The binder covers a mostly helical surface on a lysozyme inhibitor LprI-like N-terminal domain-containing protein from Heyndrickxia, where a patch of leucines and alanines is bordered by charged side chains.

Target sequence: MKKGLLLIAASIIFAGCSNGIYDKAMKKAQEALESGEFEKAAASYALALDEKPEDKNIKELYENTEALIQVKQAIKQDEWDKAFEKANQIRDKKSLSGYLKTELDKYAKLAEENKKANANQKVIKQNNESQNLNQEKSDSKNKTISHSNAGQRNEFLAKLDSIENGMSDLDGLYKNESTVEMKQAEHERYERWDHALNDVYNQLKMTLPSDEMEKLKHKQRQWIIYRDETALQESSKYKGGTHEQVEYLSVAARVTKERCYELVKIYMQ

The binder is a 115-residue nanobody, which starts as: QLQLVESGGGLVQAGGSMRLSCAASRNYLTILMGWHRQAPGKQRELVAKIAFFLELYADSVKGRFTISRDNTKNTVYLQMNSLKVEDTAVYYCAAFRVPRGSKYWGQGTQVTVSS

Structure prediction before any mutation:
Amino acid sequence: MKKGLLLIAASIIFAGCSNGIYDKAMKKAQEALESGEFEKAAASYALALDEKPEDKNIKELYENTEALIQVKQAIKQDEWDKAFEKANQIRDKKSLSGYLKTELDKYAKLAEENKKANANQKVIKQNNESQNLNQEKSDSKNKTISHSNAGQRNEFLAKLDSIENGMSDLDGLYKNESTVEMKQAEHERYERWDHALNDVYNQLKMTLPSDEMEKLKHKQRQWIIYRDETALQESSKYKGGTHEQVEYLSVAARVTKERCYELVKIYMQ
Amino acid sequence: QLQLVESGGGLVQAGGSMRLSCAASRNYLTILMGWHRQAPGKQRELVAKIAFFLELYADSVKGRFTISRDNTKNTVYLQMNSLKVEDTAVYYCAAFRVPRGSKYWGQGTQVTVSS
Repeated sequence: MKKGLLLIAASIIFAGCSNGIYDKAMKKAQEALESGEFEKAAASYALALDEKPEDKNIKELYENTEALIQVKQAIKQDEWDKAFEKANQIRDKKSLSGYLKTELDKYAKLAEENKKANANQKVIKQNNESQNLNQEKSDSKNKTISHSNAGQRNEFLAKLDSIENGMSDLDGLYKNESTVEMKQAEHERYERWDHALNDVYNQLKMTLPSDEMEKLKHKQRQWIIYRDETALQESSKYKGGTHEQVEYLSVAARVTKERCYELVKIYMQ
Repeated sequence: QLQLVESGGGLVQAGGSMRLSCAASRNYLTILMGWHRQAPGKQRELVAKIAFFLELYADSVKGRFTISRDNTKNTVYLQMNSLKVEDTAVYYCAAFRVPRGSKYWGQGTQVTVSS
């Protein structure tokens, strides 16, 4: 008897197909993972999750990617304990893609090393305070020149110049004057300078005296506000136009580049 | 609770342009925002959506409509160019709070394209 075919056909008709947008979003997510663009991967997973909000697999992909971004942000904010703890919470998940796991392991190692460096610096400071009660006229505290920024400035200026010169690989994205391609180019410029700023800041964290580093932490938090407000203000002249987001990213990238050079010139020797 | 307020609808002649705005009451970096529309007698359909810098469009509007987001004003825009009579619909702003799946809708704004 062939009556089972009717039931299958009826289910197919009423289920419908709405996955054109879902498939586009999942493809974008995979491309973003392969290029190490984890914020873009998370946004792509969010687009897919909106199409299938009850899909636990996509929800977990999104959450794992967001967790990596949170670890990355904690590292950027020098919250090493938070970064290490968060990274370890998610390292054992079976659903973790190889791209996410690789970056997560890198960030967990970085956080652990800086956590240990902070702990060692605290112990050294306490020991020096104890011994300096008896030898406080000695010269041990004034050795910052020998431990710090000698030779770094030229090395980092050369690295920043190389990043600037390397931006020419993005020139092709401007040829068609497409706002989609221009946003992609400006986003990549911003990400490269943001990464460079992180490298400069991490170097300074290892070499500056702790009191000077605390002042820099405060200045850097104020600078983040300045960057975002400047990008908003300068992009507002394109209010409501297709170039508003392009200009925002362009300004954010420029301001971040300027901060990289400023920190190197002020704090490195 | 997230609230969405649309503005910018109205009457426009075929071939014309119109901009819709949707202001959100909260700034969440992970909020996906977008536009849907519902013509009389039809099901609500996606027009465009945006997450971070990624834009997705329905095929029927691709090349004519542009979605954009002002990160500092919690506002998403829909620029509609080369409007056609079949674009006549109530346009709804939507936001999706990832990952918990809460979806929020505005009250809608009427767009009427006359021949």

Numbering is sequential along each chain and follows no antibody scheme. The structures and binding effects described here, however believable, are computed rather than measured.

## Candidate 1: positions 32 and 50

The binder's mutations are L to G at position 32 in CDR1 and I to P at position 50 in CDR2. L32 rests against target L47 and D50, while I50 only grazes L47 and Q245. Predicted affinity is far lower than for the parent sequence, the best design so far, and no reliable pose emerges. Glycine removes packing and proline may distort the strand, so either could be responsible.

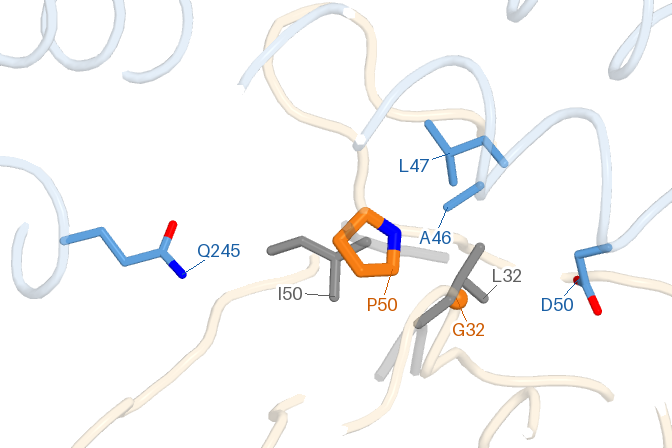
L to G at position 32 and I to P at position 50, with old side chains gray, new ones orange, and target A46, L47, D50 and Q245 blue. In every panel, a dashed line is a polar contact in that particular model; the discussion ignores those that don't recur across predictions.

## Candidate 2: positions 53 and 96

This candidate has F to Y at both position 53 in CDR2 and position 96 in CDR3. F53 has no steady partner, whereas F96 lies against target L49, D50 and P53. It scores far below the parent sequence and cannot be placed with confidence. Burying a new hydroxyl may be costly, but neither mutation is tested alone.

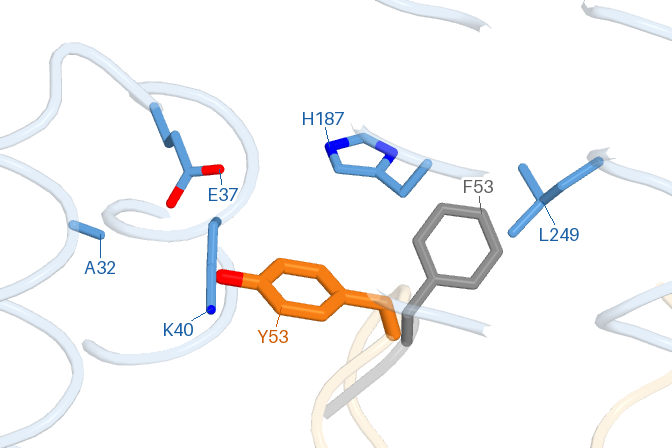
F to Y at position 53, with target A32, E37 and K40.

## Candidate 3: positions 54, 56 and 98

The mutations are L to G at position 54, L to K at position 56 and V to T at position 98. In CDR2, L54 covers target K40, A43, S44 and L47, and L56 meets A25, K28 and L47. In CDR3, V98 touches target A46 and Y62. The combination is computed to be strongly unfavorable, with no dependable pose. Stripping nonpolar surface and bringing a positive charge near target K28 may both contribute.

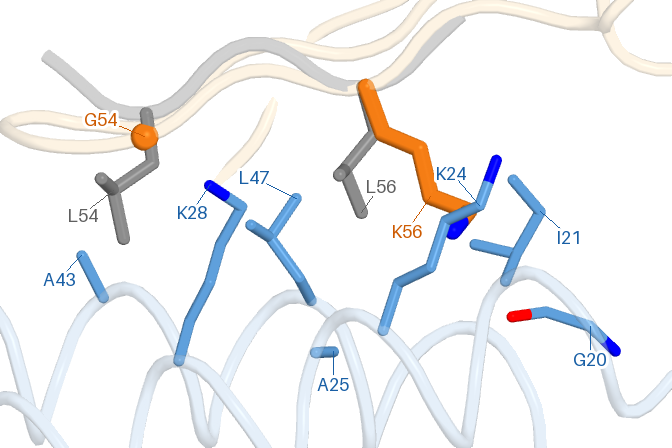
L to G at position 54 and L to K at position 56, with target A25, K28, A43 and L47.

## Candidate 4: positions 55 and 57

CDR2 receives E to D at position 55 and Y to G at position 57. E55 only brushes target K183 and Q245, as Y57 does I21 and K24. The pair is expected to reduce affinity sharply, and the binder's placement is uncertain. Such light contacts do not explain the loss, though glycine might loosen the loop.

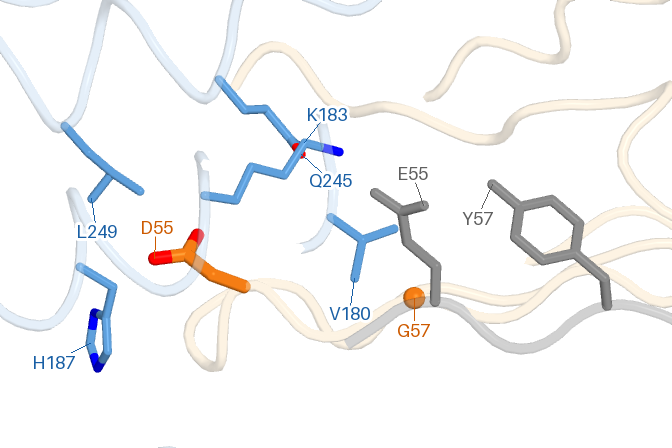
E to D at position 55 and Y to G at position 57, with target K183, H187 and Q245.

## Candidate 5: position 98

V to I at position 98 adds a carbon to the side chain touching target A46 and Y62. Predicted affinity is lower, and no trustworthy pose results. CDR3, as it sits in this parent sequence, may not easily accommodate the extra bulk.

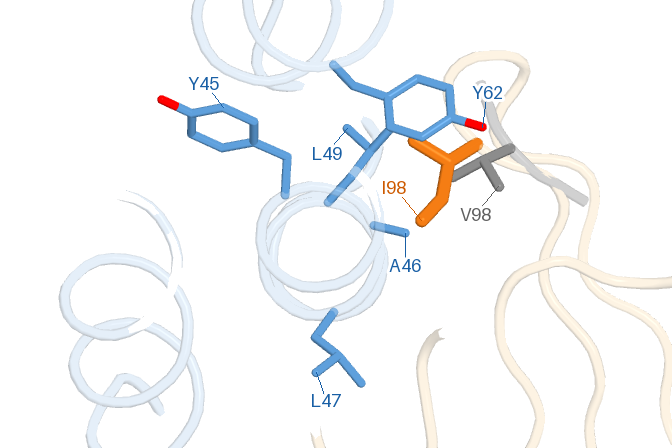
V to I at position 98, with target A46, L49 and Y62.

## Candidate 6: positions 49 and 96

K to H at position 49 accompanies F to S at position 96. K49, in CDR2, forms salt bridges with target D50 and E51, touches L47 and hydrogen-bonds to its backbone. F96 covers target L49, D50 and P53. The candidate scores below the parent sequence, with its pose unresolved. A shorter, mostly neutral histidine probably cannot keep the salt bridges, and serine offers little packing.

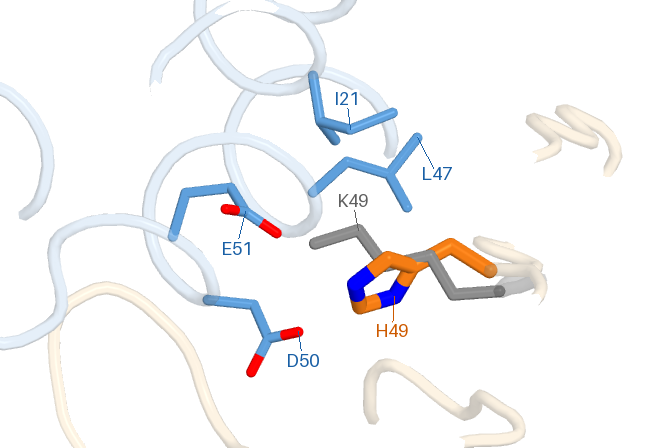
K to H at position 49, with target L47, D50 and E51.

## Candidate 7: position 99

P to M at position 99 replaces a CDR3 residue lying against target K59, Y62 and E63. Predicted affinity is about the same, so the starting design remains the parent sequence. In a shifted pose, methionine touches Y62 and E63, suggesting that the proline ring is dispensable.

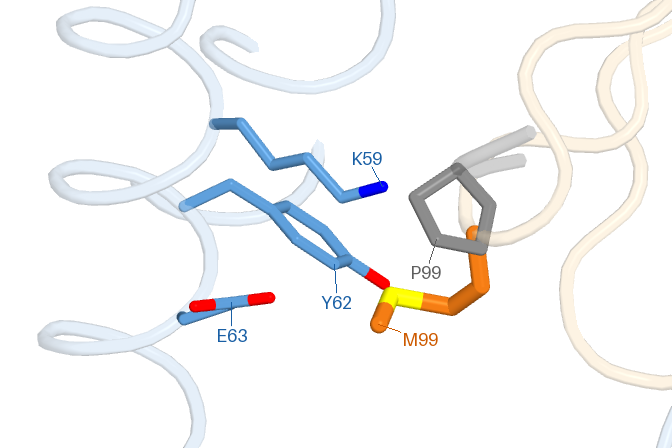
P to M at position 99, with target K59, Y62 and E63.

## Candidate 8: position 98

V to W at position 98 puts an indole where valine meets target A46 and Y62. This is computed to be strongly unfavorable, and no convincing complex forms. Tryptophan is probably too large for the space.

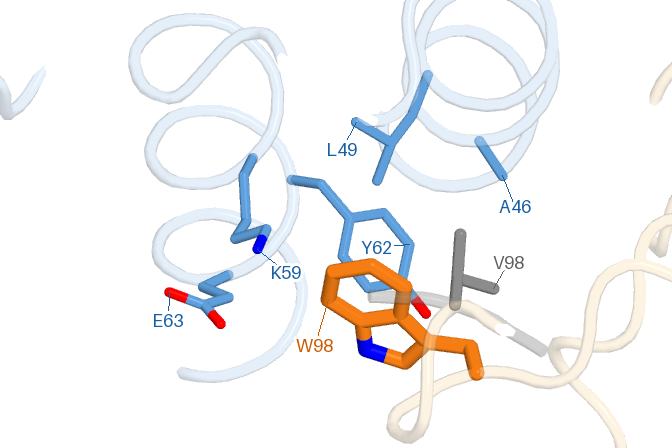
V to W at position 98, with target A46, L49 and Y62.

## Candidate 9: position 96

F to R at position 96 exchanges the ring over target L49, D50 and P53 for a positive side chain. The mutation is expected to enhance affinity and is carried forward. The pose shifts, and R96 stays against D50 and P53 while forming a salt bridge with D50. Arginine likely suits this acidic edge because it adds charge pairing and still offers a long stem for packing.

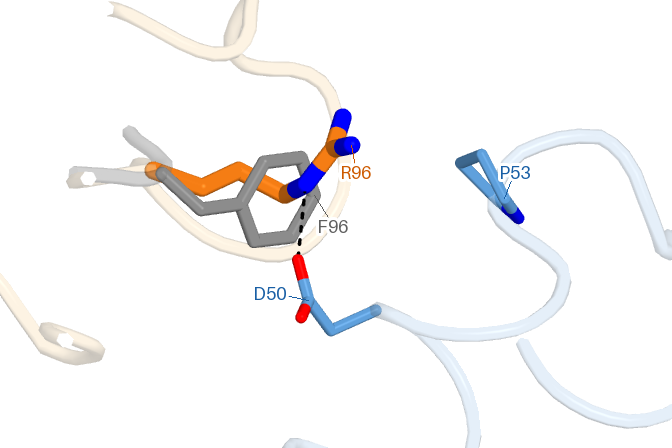
F to R at position 96, with target D50 and P53.

## Candidate 10: positions 99 and 101

CDR3 takes P to R at position 99 and G to T at position 101. P99 now touches target K59 and Y62, and G101 has no stable contact. The candidate scores above the parent sequence and replaces it. In an adjusted pose, R99 forms a salt bridge with target E63, and T101 reaches P53 and E54. Either could account for the gain.

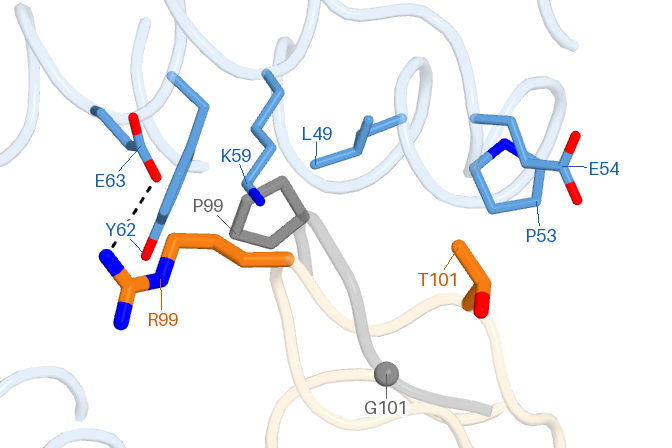
P to R at position 99 and G to T at position 101, with target P53, E54 and E63.

## Candidate 11: positions 27 and 56

N to S at position 27 comes with L to V at position 56. N27, in CDR1, has no steady partner, while L56 now spans target I21, K24, K28 and L47. Predicted affinity is far lower. S27 also lacks a partner, and V56 retains only I21 and L47. As the pose moves, binder L46 leaves target I21, and target K24 loses its backbone hydrogen bond with binder Y57 and its salt bridge with binder D59. The shorter valine seems the likelier cause, though it is not isolated.

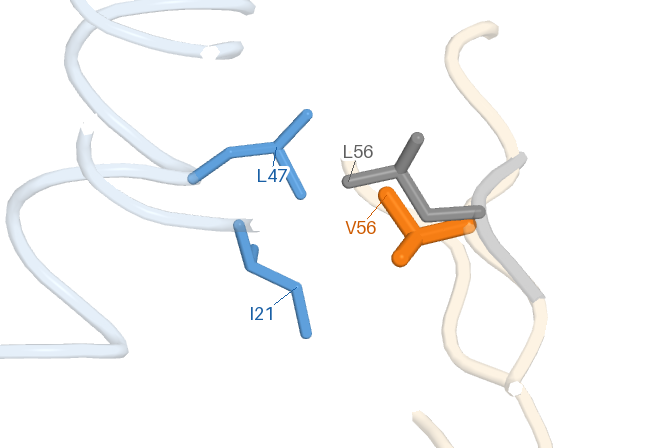
L to V at position 56, with target I21 and L47.

## Candidate 12: positions 32 and 53

The mutations are L to Y at position 32 and F to W at position 53. L32 contacts target L47 and D50, and F53 now leans on E39 and K40. The pair scores far below the parent sequence and yields no reliable pose. Tyrosine may crowd the center of the interface, but this candidate cannot separate the two effects.

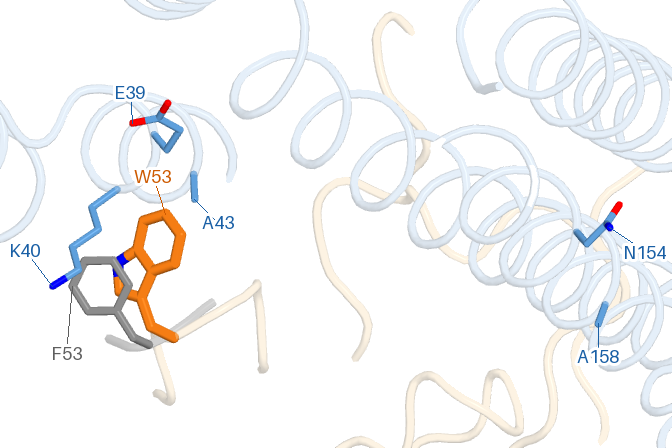
F to W at position 53, with target E39, K40 and A43.

## Candidate 13: position 28

Y to N at position 28 alters a CDR1 residue with no consistent target contact. It is expected to reduce affinity. N28 is equally unengaged, although the pose shifts and binder K49 gains packing against target E51. The contacts do not explain this result.

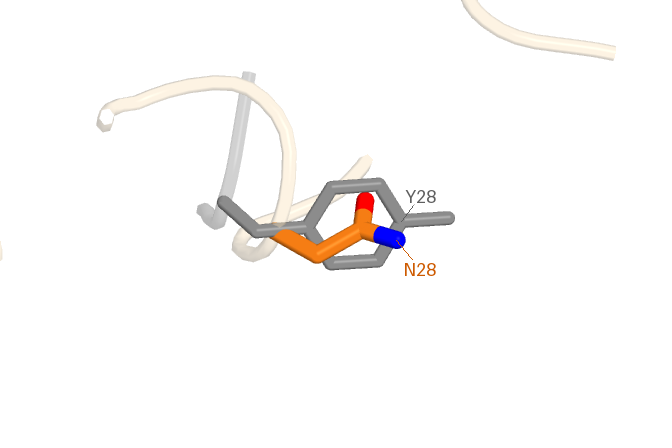
Y to N at position 28, with no target residue near enough to draw.

## Candidate 14: positions 53 and 98

F to W at position 53 is paired with V to I at position 98. F53 rests on target E39 and K40, and V98 on A46 and Y62. The pair is computed to be favorable, and both mutations are kept. Each larger residue retains the same partners in a shifted pose, perhaps covering them more fully. Isoleucine alone scores below the parent sequence in candidate 5, so its effect may depend on W53 or the altered CDR3. The result also points to Y32 as the likelier problem in candidate 12.

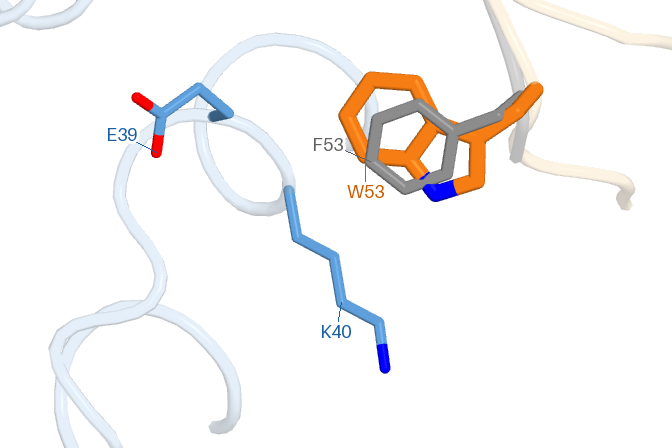
F to W at position 53, with target E39 and K40.

## Candidate 15: positions 30, 32 and 99

This candidate combines T to S at position 30, L to V at position 32 and R to L at position 99. T30, in CDR1, has no steady contact, L32 meets target L47 and D50, and R99 now rests only on Y62. Predicted affinity is higher, and all three are kept. The pose shifts so that S30 grazes target Y62, V32 meets A46 and D50, and L99 covers K59, Y62 and E63. Binder K103 loses its salt bridge with target D50. Improved packing may outweigh that loss, though no single mutation can be credited.

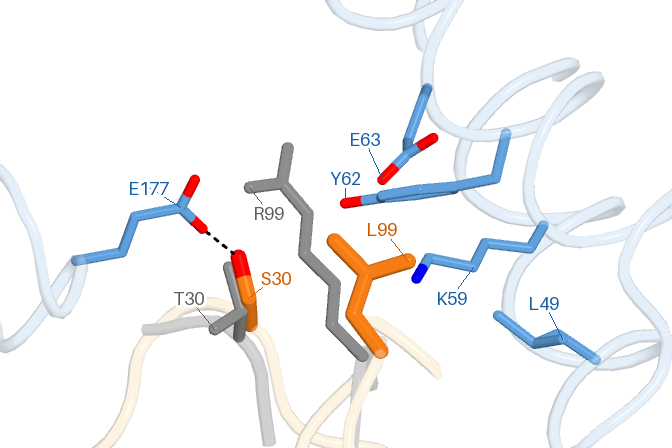
R to L at position 99 and T to S at position 30, with target K59, Y62 and E63.

## What the predictions favor

Candidate 15 is the best design overall, with predicted affinity far higher than at the start: QLQLVESGGGLVQAGGSMRLSCAASRNYLSIVMGWHRQAPGKQRELVAKIAFWLELYADSVKGRFTISRDNTKNTVYLQMNSLKVEDTAVYYCAARRILRTSKYWGQGTQVTVSS

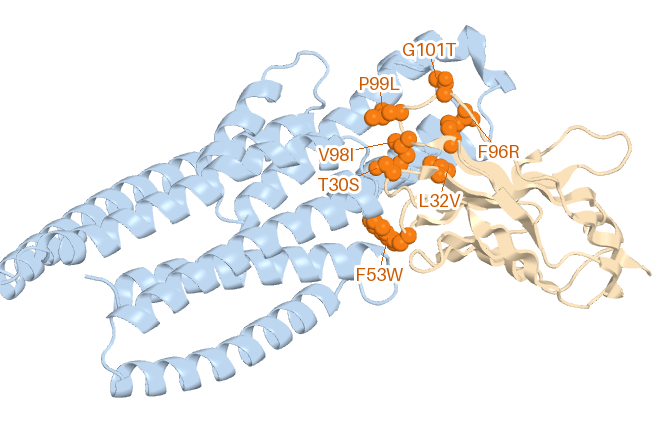
The whole final complex, with the target pale blue, the binder pale orange and side chains that differ from the start as orange spheres.

The predictions favor a nonpolar core in CDR2, with binder A51, L54 and L56 around target L47, and an aromatic residue at position 53 against target E39 and K40. Complementary charges frame this core: binder K49 pairs with target D50 and E51, binder R96 with D50, and binder D59 with target K24. They also favor medium-sized aliphatic side chains at binder positions 32, 98 and 99, along with threonine at 101 beside target P53 and E54, although support for these comes from combined mutations.

They argue against tryptophan at position 98 and asparagine at position 28. Less certainly, they disfavor glycine or tyrosine at 32, histidine at 49, a shorter or charged side chain at 56, and glycine or proline within CDR2.